Redesigning a helical minibinder for an AdoMet activation domain

The surface covered by the binder in this study lies on an AdoMet activation domain-containing protein from a Clostridia bacterium. It is built mainly from helices and loops, and it mixes hydrophobic and charged side chains with several glycines, where the backbone is open to approach. The binder is a minibinder of 63 residues with two helices.

The target sequence is: MNHTDVLYREIEPKRLVPDERELAARLGGGCMILSADESLEELYEIMRPRYSAVRVPVSYEDSAVLIDGYRIESEGLMKNLSGAAEAYLIAVTLGTEVDTYLHRLGFLSGARRFAADAVASALAEALVCLADRELSCSLDCRPRFSPGYGDLPLSYQEVLLERVNGESLLGIRLTDTSFMLPSKSITAIMGIM

The starting binder sequence is: NELKEMIERLNKRMFYLMDQIKQLEHKAANNPDAKQQYEQLMEQAIAVYGIIEELEEIEAKQQ

Co-folded model of the target and the binder:
Amino acid sequence: MNHTDVLYREIEPKRLVPDERELAARLGGGCMILSADESLEELYEIMRPRYSAVRVPVSYEDSAVLIDGYRIESEGLMKNLSGAAEAYLIAVTLGTEVDTYLHRLGFLSGARRFAADAVASALAEALVCLADRELSCSLDCRPRFSPGYGDLPLSYQEVLLERVNGESLLGIRLTDTSFMLPSKSITAIMGIM
Amino acid sequence: NELKEMIERLNKRMFYLMDQIKQLEHKAANNPDAKQQYEQLMEQAIAVYGIIEELEEIEAKQQ
């Protein structure tokens, strides 16, 4: 069932700039720049960056957080939210063509696939940071917190994706092992103070 | 030639490393042994990547 209060945005690919420090960490320093630049240009041509988000009420019980009425037992999330009365639920993706591209590179060069994967991951992070900035404009927001991190159960991933129309708007599906496809997809909760 | 053969063998090792990293990735969030193994494989992948890049630069200059 599609929710009618979900915000959807398509993002022009060149607005996404991968963080150089993140790339260096993923690739081991300066010798990677030529391969990363080539991968970046190819990714800009094929990716379709998009995000969806919804602003929902948050409330608290003694040992749980209720996000849009859904009860979650997570000390990490409770500490992260720090008493916020609302939150954004956010999902972003670079799209399925990125997965196809990375798969194709695997037949050509393991090194090129490794570099392209690092660039794509940095671009996905740039996308969620862009969404964060757009959604938090004029608001006092907490840092993002994702299902599967800390003690927040990965099982919340399915609930979050359903709430933001993740399949219908972004094409995001969960595998039997609860991983997202397309692979360069990110979900998060962002508390609003 | 020997340079091309070395690059090919290293790319095969990279495929192996990336496959192992992918299998461990979903376990690493909740299993300390899996997390340690994941990080060690990532360090190996980074090292192999750097070597391939240097060898490909040498190969390009030989043309």
């Amino acid at each position: 069932m599609n929710h009618t209060d979900v915000l959807y945005r398509e993002i022009e690919p060149k607005r996404l700039v991968p963080d150089e420090r993140e790339l260096a960490a993923r690739l081991g320093g300066g010798c990677m720049i030529l391969s990363a630049d080539e991968s970046l240009e190819e990714l800009y041509e094929i990716m379709r960056p998009r995000y969806s988000a919804v602003r929902v009420p948050v409330s608290y019980e003694d040992s749980a957080v209720l996000i849009d009425g859904y009860r979650i037992e997570s000390e990490g999330l409770m500490k992260n939210l720090s008493g916020a009365a609302e939150a954004y639920l956010i999902a972003v993706t670079l799209g399925t063509e990125v997965d196809t591209y990375l798969h194709r590179l695997g037949f050509l060069s393991g090194a090129r696939r490794f570099a392209a994967d690092a660039v794509a991951s940095a671009l996905a992070e740039a996308l969620v940071c862009l969404a964060d900035r757009e959604l938090s404009c004029s608001l006092d927001c907490r840092p993002r917190f994702s299902p599967g991190y800390g003690d927040l159960p990965l099982s919340y991933q399915e609930v979050l994706l359903e709430r933001v129309n993740g399949e219908s708007l972004l094409g995001i599906r969960l595998t039997d092992t609860s991983f997202m496809l397309p692979s360069k997809s990110i979900t998060a909760i962002m508390g609003i103070m | 030639n020997e340079l091309k053969e070395m690059i090919e063998r290293l790319n095969k090792r990279m495929f192996y490393l990336m496959d192992q990293i992918k299998q461990l990735e979903h376990k690493a969030a909740n299993n300390p042994d899996a997390k340690q193994q994941y990080e060690q494989l990532m360090e190996q992948a980074i090292a192999v990547y750097g070597i391939i890049e240097e060898l490909e630069e040498i190969e390009a200059k030989q043309q």

All structures here are computed, and each gain or loss in binding reflects how a model judges the predicted interface, not a measurement. Every variant is made from the best design so far, called the baseline, and compared with it. Changes are always to the binder. The first baseline is the starting design, which the model cannot place on the target with confidence.

Variant 1 makes the change E53->Y in the second helix and is neither a better nor a poorer predicted binder. An aromatic ring replaces an acidic side chain, offering more surface to bury, but the binder's position remains uncertain and no contact can be assigned to either residue. The baseline stays as it is.

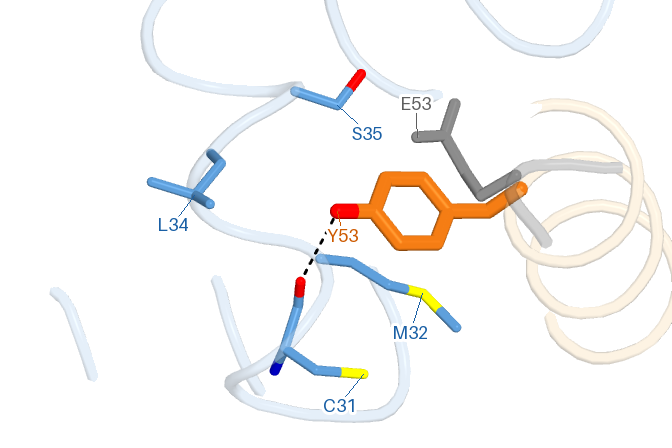
E53->Y near target C31, M32, L34 and S35, with the old side chain in gray, the new one in orange and target residues in blue. Here and below, any dashes link polar atoms that lie close in one sampled model; the discussion ignores those that don't recur across predictions.

Variant 2 combines N11->P in the first helix with A45->Y in the second. It is a poorer predicted binder and is set aside. Neither design has a dependable pose, so contacts cannot explain the loss. Proline lacks the backbone NH that a helix needs, and tyrosine takes far more room than alanine; either could be responsible.

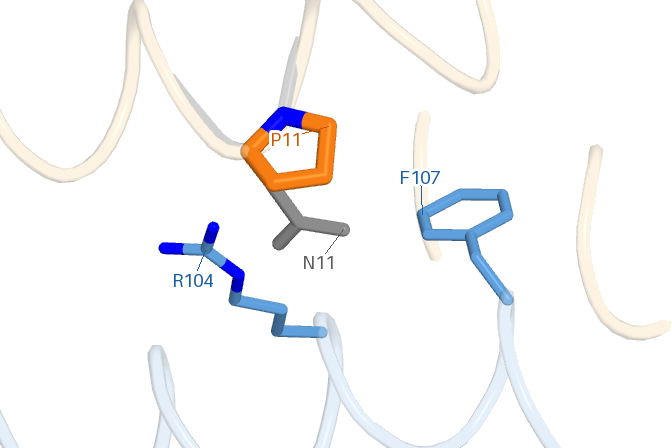
N11->P with target R104 and F107, the old binder laid onto the new pose.

With M14->S in the first helix and A45->I in the second, variant 3 is a poorer predicted binder than the baseline. Again there is no reliable placement to inspect. Serine gives up methionine's long hydrophobic chain, and isoleucine branches close to the backbone, which suits a helix less well than alanine does. Their effects cannot be separated, and neither is kept.

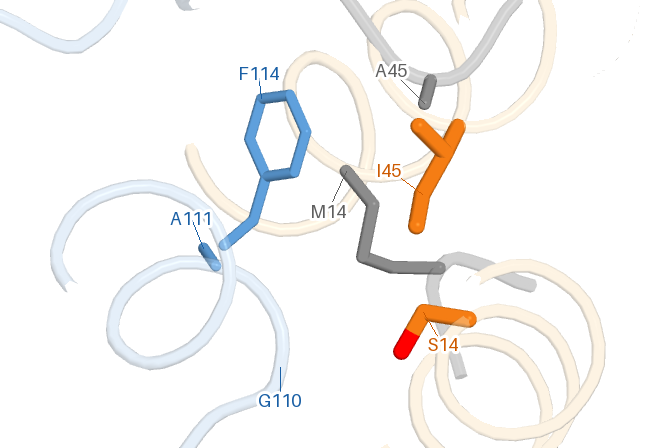
M14->S and A45->I with target G110, A111 and F114.

Variant 4 carries M14->Y alone, and the result is a poorer predicted binder. Here the loss belongs to a single change, although the pose is still too uncertain to show its cause. Since both a smaller and a bulkier replacement have appeared in poorer variants, one reasonable inference is that position 14 suits a flexible, unbranched hydrophobic chain. The methionine stays.

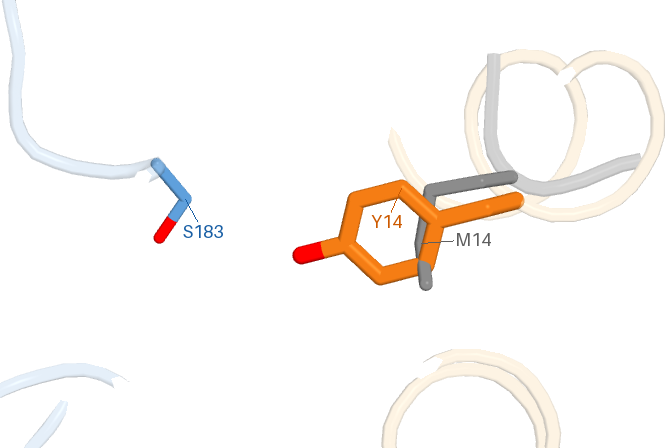
M14->Y with target S183, the old binder laid onto the new pose.

Variant 5 brings together A45->S, E53->F and E57->N, all in the second helix, and is about as good a predicted binder as the baseline. Removing two negative charges and adding a ring does not settle the binder on the target. Serine keeps position 45 small, which may be why it passes without a net loss. These changes are not carried forward.

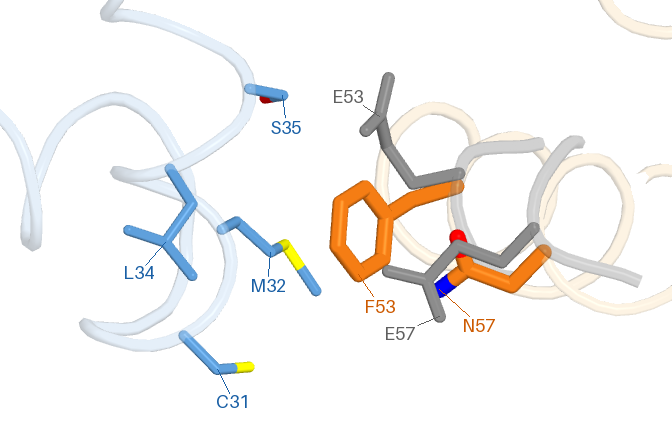
E53->F and E57->N with target C31, M32, L34 and S35.

In variant 6, A29->G in the first helix joins A45->W and I46->K in the second, giving a poorer predicted binder. No trustworthy contacts are available. Glycine tends to loosen a helix, tryptophan adds great bulk, and lysine puts a charge in place of a hydrophobic group. Each variant that greatly enlarges A45 has fared worse, though always with other changes present. The starting design remains the baseline.

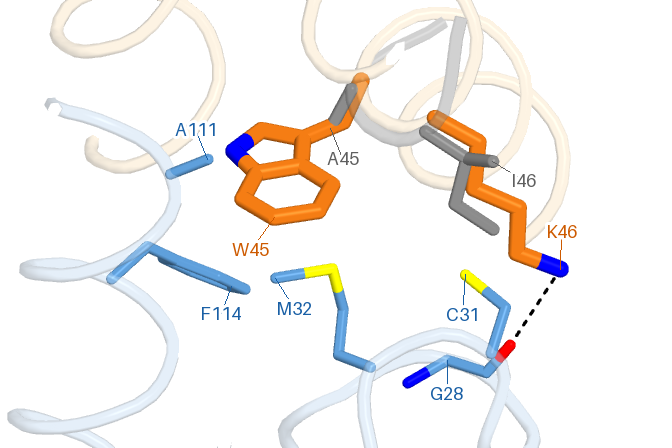
I46->K and A45->W with target G28, C31, M32, A111 and F114, the old binder laid onto the new pose.

Variant 7 introduces N30->T in the first helix and G50->K and I52->L in the second. It is a far better predicted binder, and the model now places it with confidence. Binder T30 rests against target Y149 and G150. Binder K50 lies against target G28 and hydrogen bonds to its backbone, while binder L52 fits against target G110 and A111.

These contacts suit a surface rich in glycine and alanine, whose small size lets a binder side chain come right up to the main chain. Replacing glycine with lysine, and isoleucine with leucine, may also steady the second helix. The old residues have no reliable contacts for comparison, and no one change can take the credit. All three enter the new baseline.

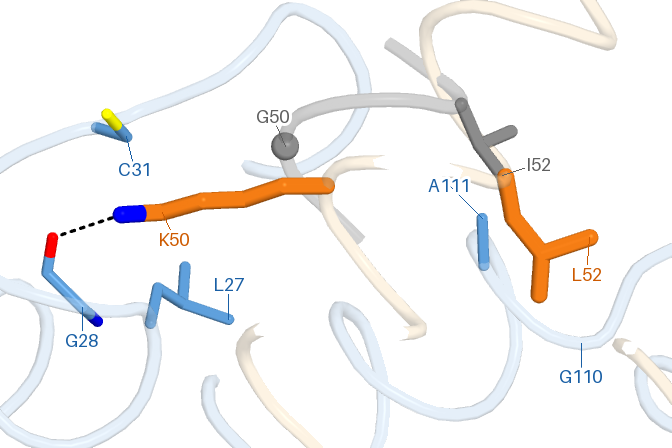
I52->L and G50->K with target L27, G28, C31, G110 and A111.

Variant 8, with Y49->V, K50->F and E53->D in the second helix, is a far poorer predicted binder. The confident pose disappears. In the baseline, the ring of binder Y49 sits among target L27, A111, F114 and A115, a hydrophobic patch that valine is probably too short to fill. A phenylalanine side chain cannot supply the hydrogen bond that binder K50 offers the backbone of target G28. Binder E53 only grazes target L34, S35 and A111, so the other two changes are the likelier causes. All three are dropped.

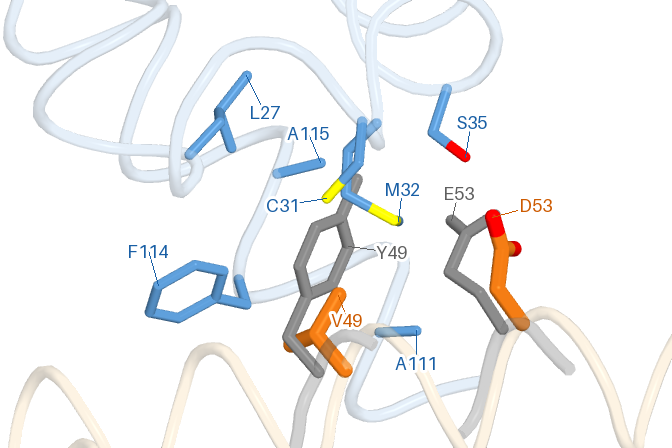
Y49->V and E53->D with target L27, C31, M32, S35, A111, F114 and A115.

Variant 9 pairs H26->I with A29->K near the end of the first helix and is a better predicted binder. Binder H26 lay against target L154; the isoleucine keeps that contact and also reaches target F179, plausibly a good match between nonpolar groups. Binder K29 leans on target Y149, as the alanine did, but the backbone hydrogen bond from this position to target G150 is lost. The pair gains despite that loss, and both changes pass into the baseline.

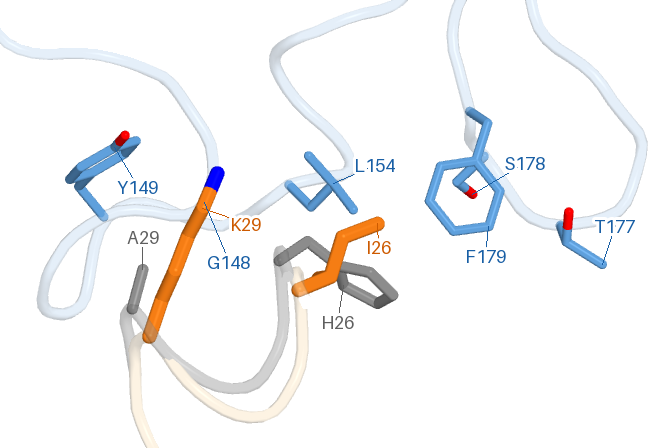
H26->I and A29->K with target G148, Y149, L154, T177, S178 and F179.

The single change K22->H, in the first helix, makes variant 10 a better predicted binder. The local contact does not explain why, because the lysine packed against target F179 and the histidine hardly reaches it. Elsewhere, binder E25 gains a salt bridge to target R26, binder I26 meets target Y149, and binder T30 hydrogen bonds to the backbone of target G150. Meanwhile binder M14 loses touch with target G110, and binder F15 with target G106 and G110. The helix appears to shift in favor of the loop bearing target Y149. This variant becomes the baseline.

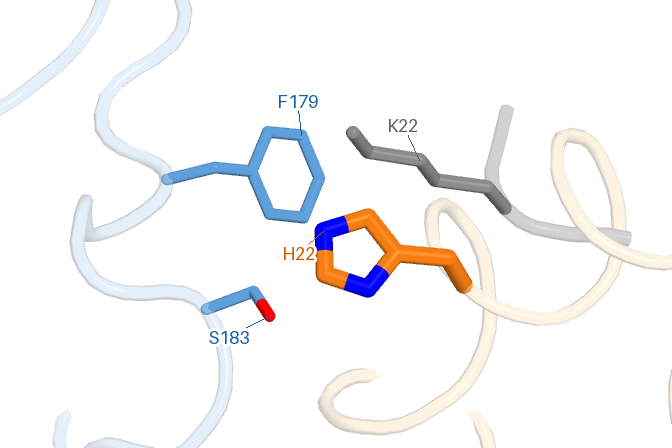
K22->H with target F179 and S183.

Variant 11 has Y49->F and is an equally good predicted binder, as near as the model can tell. The phenylalanine keeps the tyrosine's contacts with target L27, A111, F114 and A115 and adds target M32. Only the hydroxyl has been removed, which suggests that the ring does the useful work in this patch. With no clear gain, the baseline keeps tyrosine.

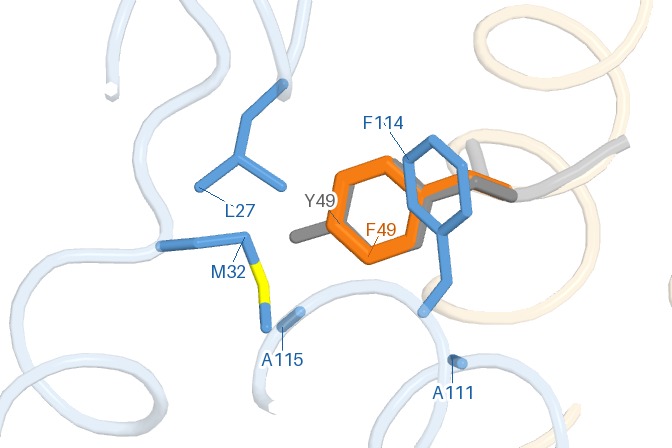
Y49->F with target L27, M32, A111, F114 and A115.

N11->T and L24->I in the first helix, together with E53->A in the second, make up variant 12, a better predicted binder. The changed residues themselves explain little. Binder N11 hydrogen bonded to the backbone of target G110, whereas the threonine merely brushes that residue. Position 24 has no lasting target contact before or after, and position 53 just skims target A111 in both designs.

Nearby, however, binder M14 regains target G110, and binder F15 regains target G106 and G110. The changes may let this stretch of the first helix sit closer to the target, though which of them matters is unknown. All three are carried forward.

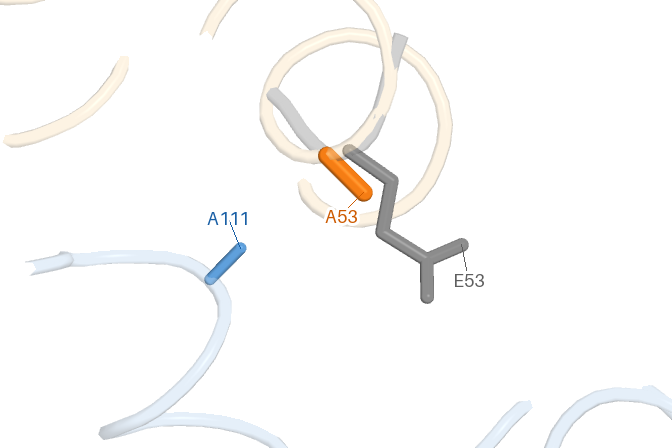
E53->A with target A111.

Variant 13 makes the change Q23->L in the first helix and is much the same as a predicted binder. The glutamine scarcely touches target F179, and the leucine packs against it. That is a sensible hydrophobic pairing, yet it brings no clear benefit, so target F179 may be peripheral to the interface. The baseline is unchanged.

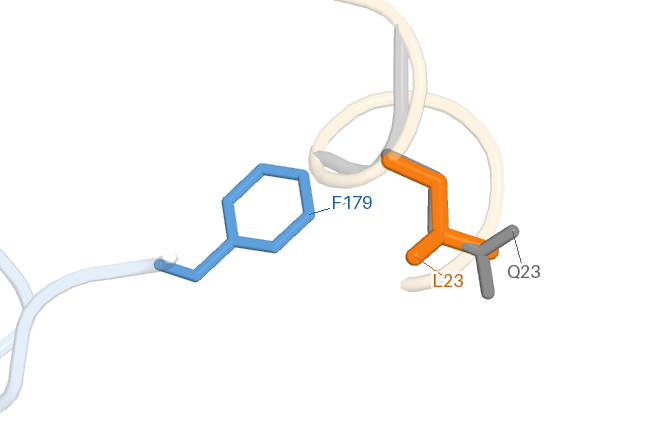
Q23->L with target F179.

Variant 14 combines E8->A in the first helix with Y49->F and A60->E in the second, and is no better or poorer a predicted binder. Positions 8 and 60 make no steady contact with the target. In the present baseline, binder Y49 packs among target L27, M32, A111, F114 and A115 and also hydrogen bonds to target S35. Phenylalanine preserves the packing but loses that bond, and binder I46 slips away from target F114. These losses have little net effect, and the baseline stands.

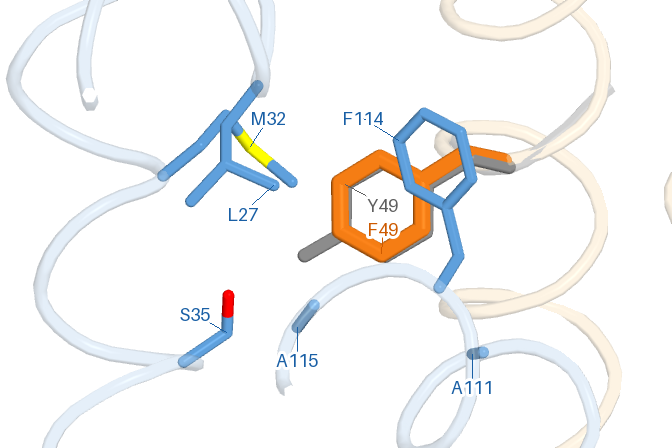
Y49->F with target L27, M32, S35, A111, F114 and A115.

Y49->F and E59->D, both in the second helix, leave variant 15 a comparable predicted binder. The ring again holds its hydrophobic contacts without the bond to target S35, perhaps because such a bond gains little over hydrogen bonding to water. Neither acidic residue at position 59 engages the target consistently. The changes are not adopted.

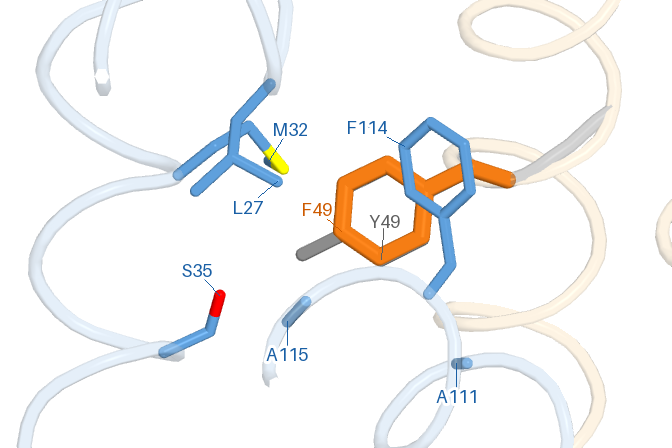
Y49->F with target L27, M32, S35, A111, F114 and A115.

Variant 16 joins Y49->F to Q63->N at the binder's C-terminus. As a predicted binder it is level with the baseline, which is retained. The terminal residue has no stable contact in either form, and phenylalanine covers the same patch as tyrosine, again without the bond to target S35. The hydroxyl appears dispensable.

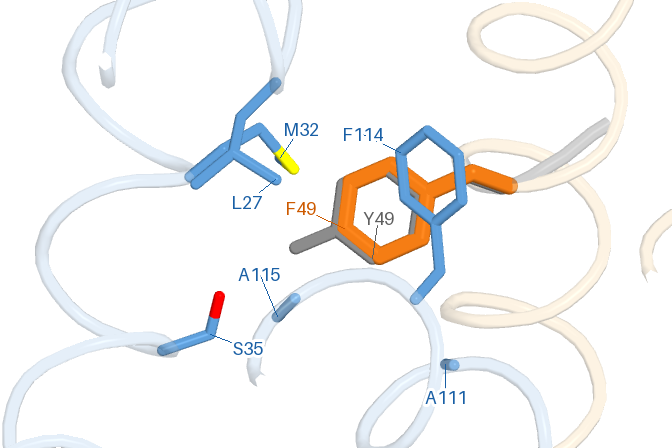
Y49->F with target L27, M32, S35, A111, F114 and A115.

Variant 17 carries M14->Y and F15->L in the first helix and Y49->E in the second, and it is a far poorer predicted binder. The model can no longer place it reliably. In the baseline, binder M14 lies against target G110 and F114, and binder F15 against target G106, G110 and R113. Tyrosine at position 14 was already unfavorable alone, and leucine lacks the flat face of phenylalanine. Glutamate at position 49 would push a charge into the hydrophobic patch. Any or all of these could account for the collapse, and none is kept.

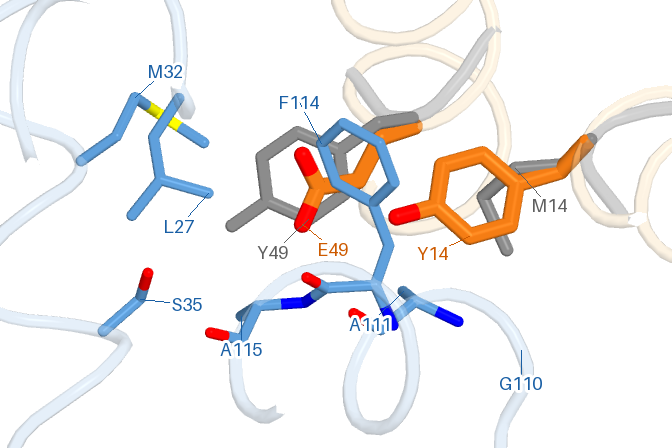
Y49->E and M14->Y with target L27, M32, S35, G110, A111, F114 and A115, the variant laid onto the earlier design's pose.

The best design overall is variant 12, a far better predicted binder than the starting design and one with a confidently modelled interface. It carries N11->T, K22->H, L24->I, H26->I, A29->K, N30->T, G50->K, I52->L and E53->A.

Its sequence is: NELKEMIERLTKRMFYLMDQIHQIEIKAKTNPDAKQQYEQLMEQAIAVYKILAELEEIEAKQQ

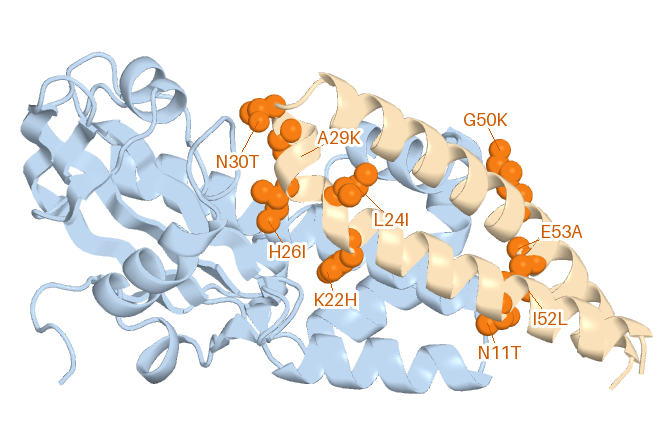
The whole final complex, with the target in pale blue, the binder in pale orange and the side chains that differ from the start as orange spheres.

The predictions favor a binder that covers the hydrophobic patch around target L27, A111 and F114 with an aromatic ring at position 49, either tyrosine or phenylalanine. In the final model, the binder's nonpolar M14, M18, A45 and I46 also gather around target F114, while its F15 and L52 lie against target G110. Methionine is preferred at position 14, and a small residue looks safest at 45.

Around this center, the predictions favor polar groups that can reach exposed target backbone: binder K50 at target G28, binder T30 at target G150, and binder E56 at target G110 and A111, although position 56 was never varied. At the target Y149 loop, they favor isoleucine at 26 together with lysine at 29, and histidine over lysine at 22. Extra packing on target F179 and changes near the binder's ends offer little. The things to avoid are tyrosine at 14 and, judging from combined changes, bulk at 45, loss of the lysine at 50, and a short or charged side chain in place of the ring at 49.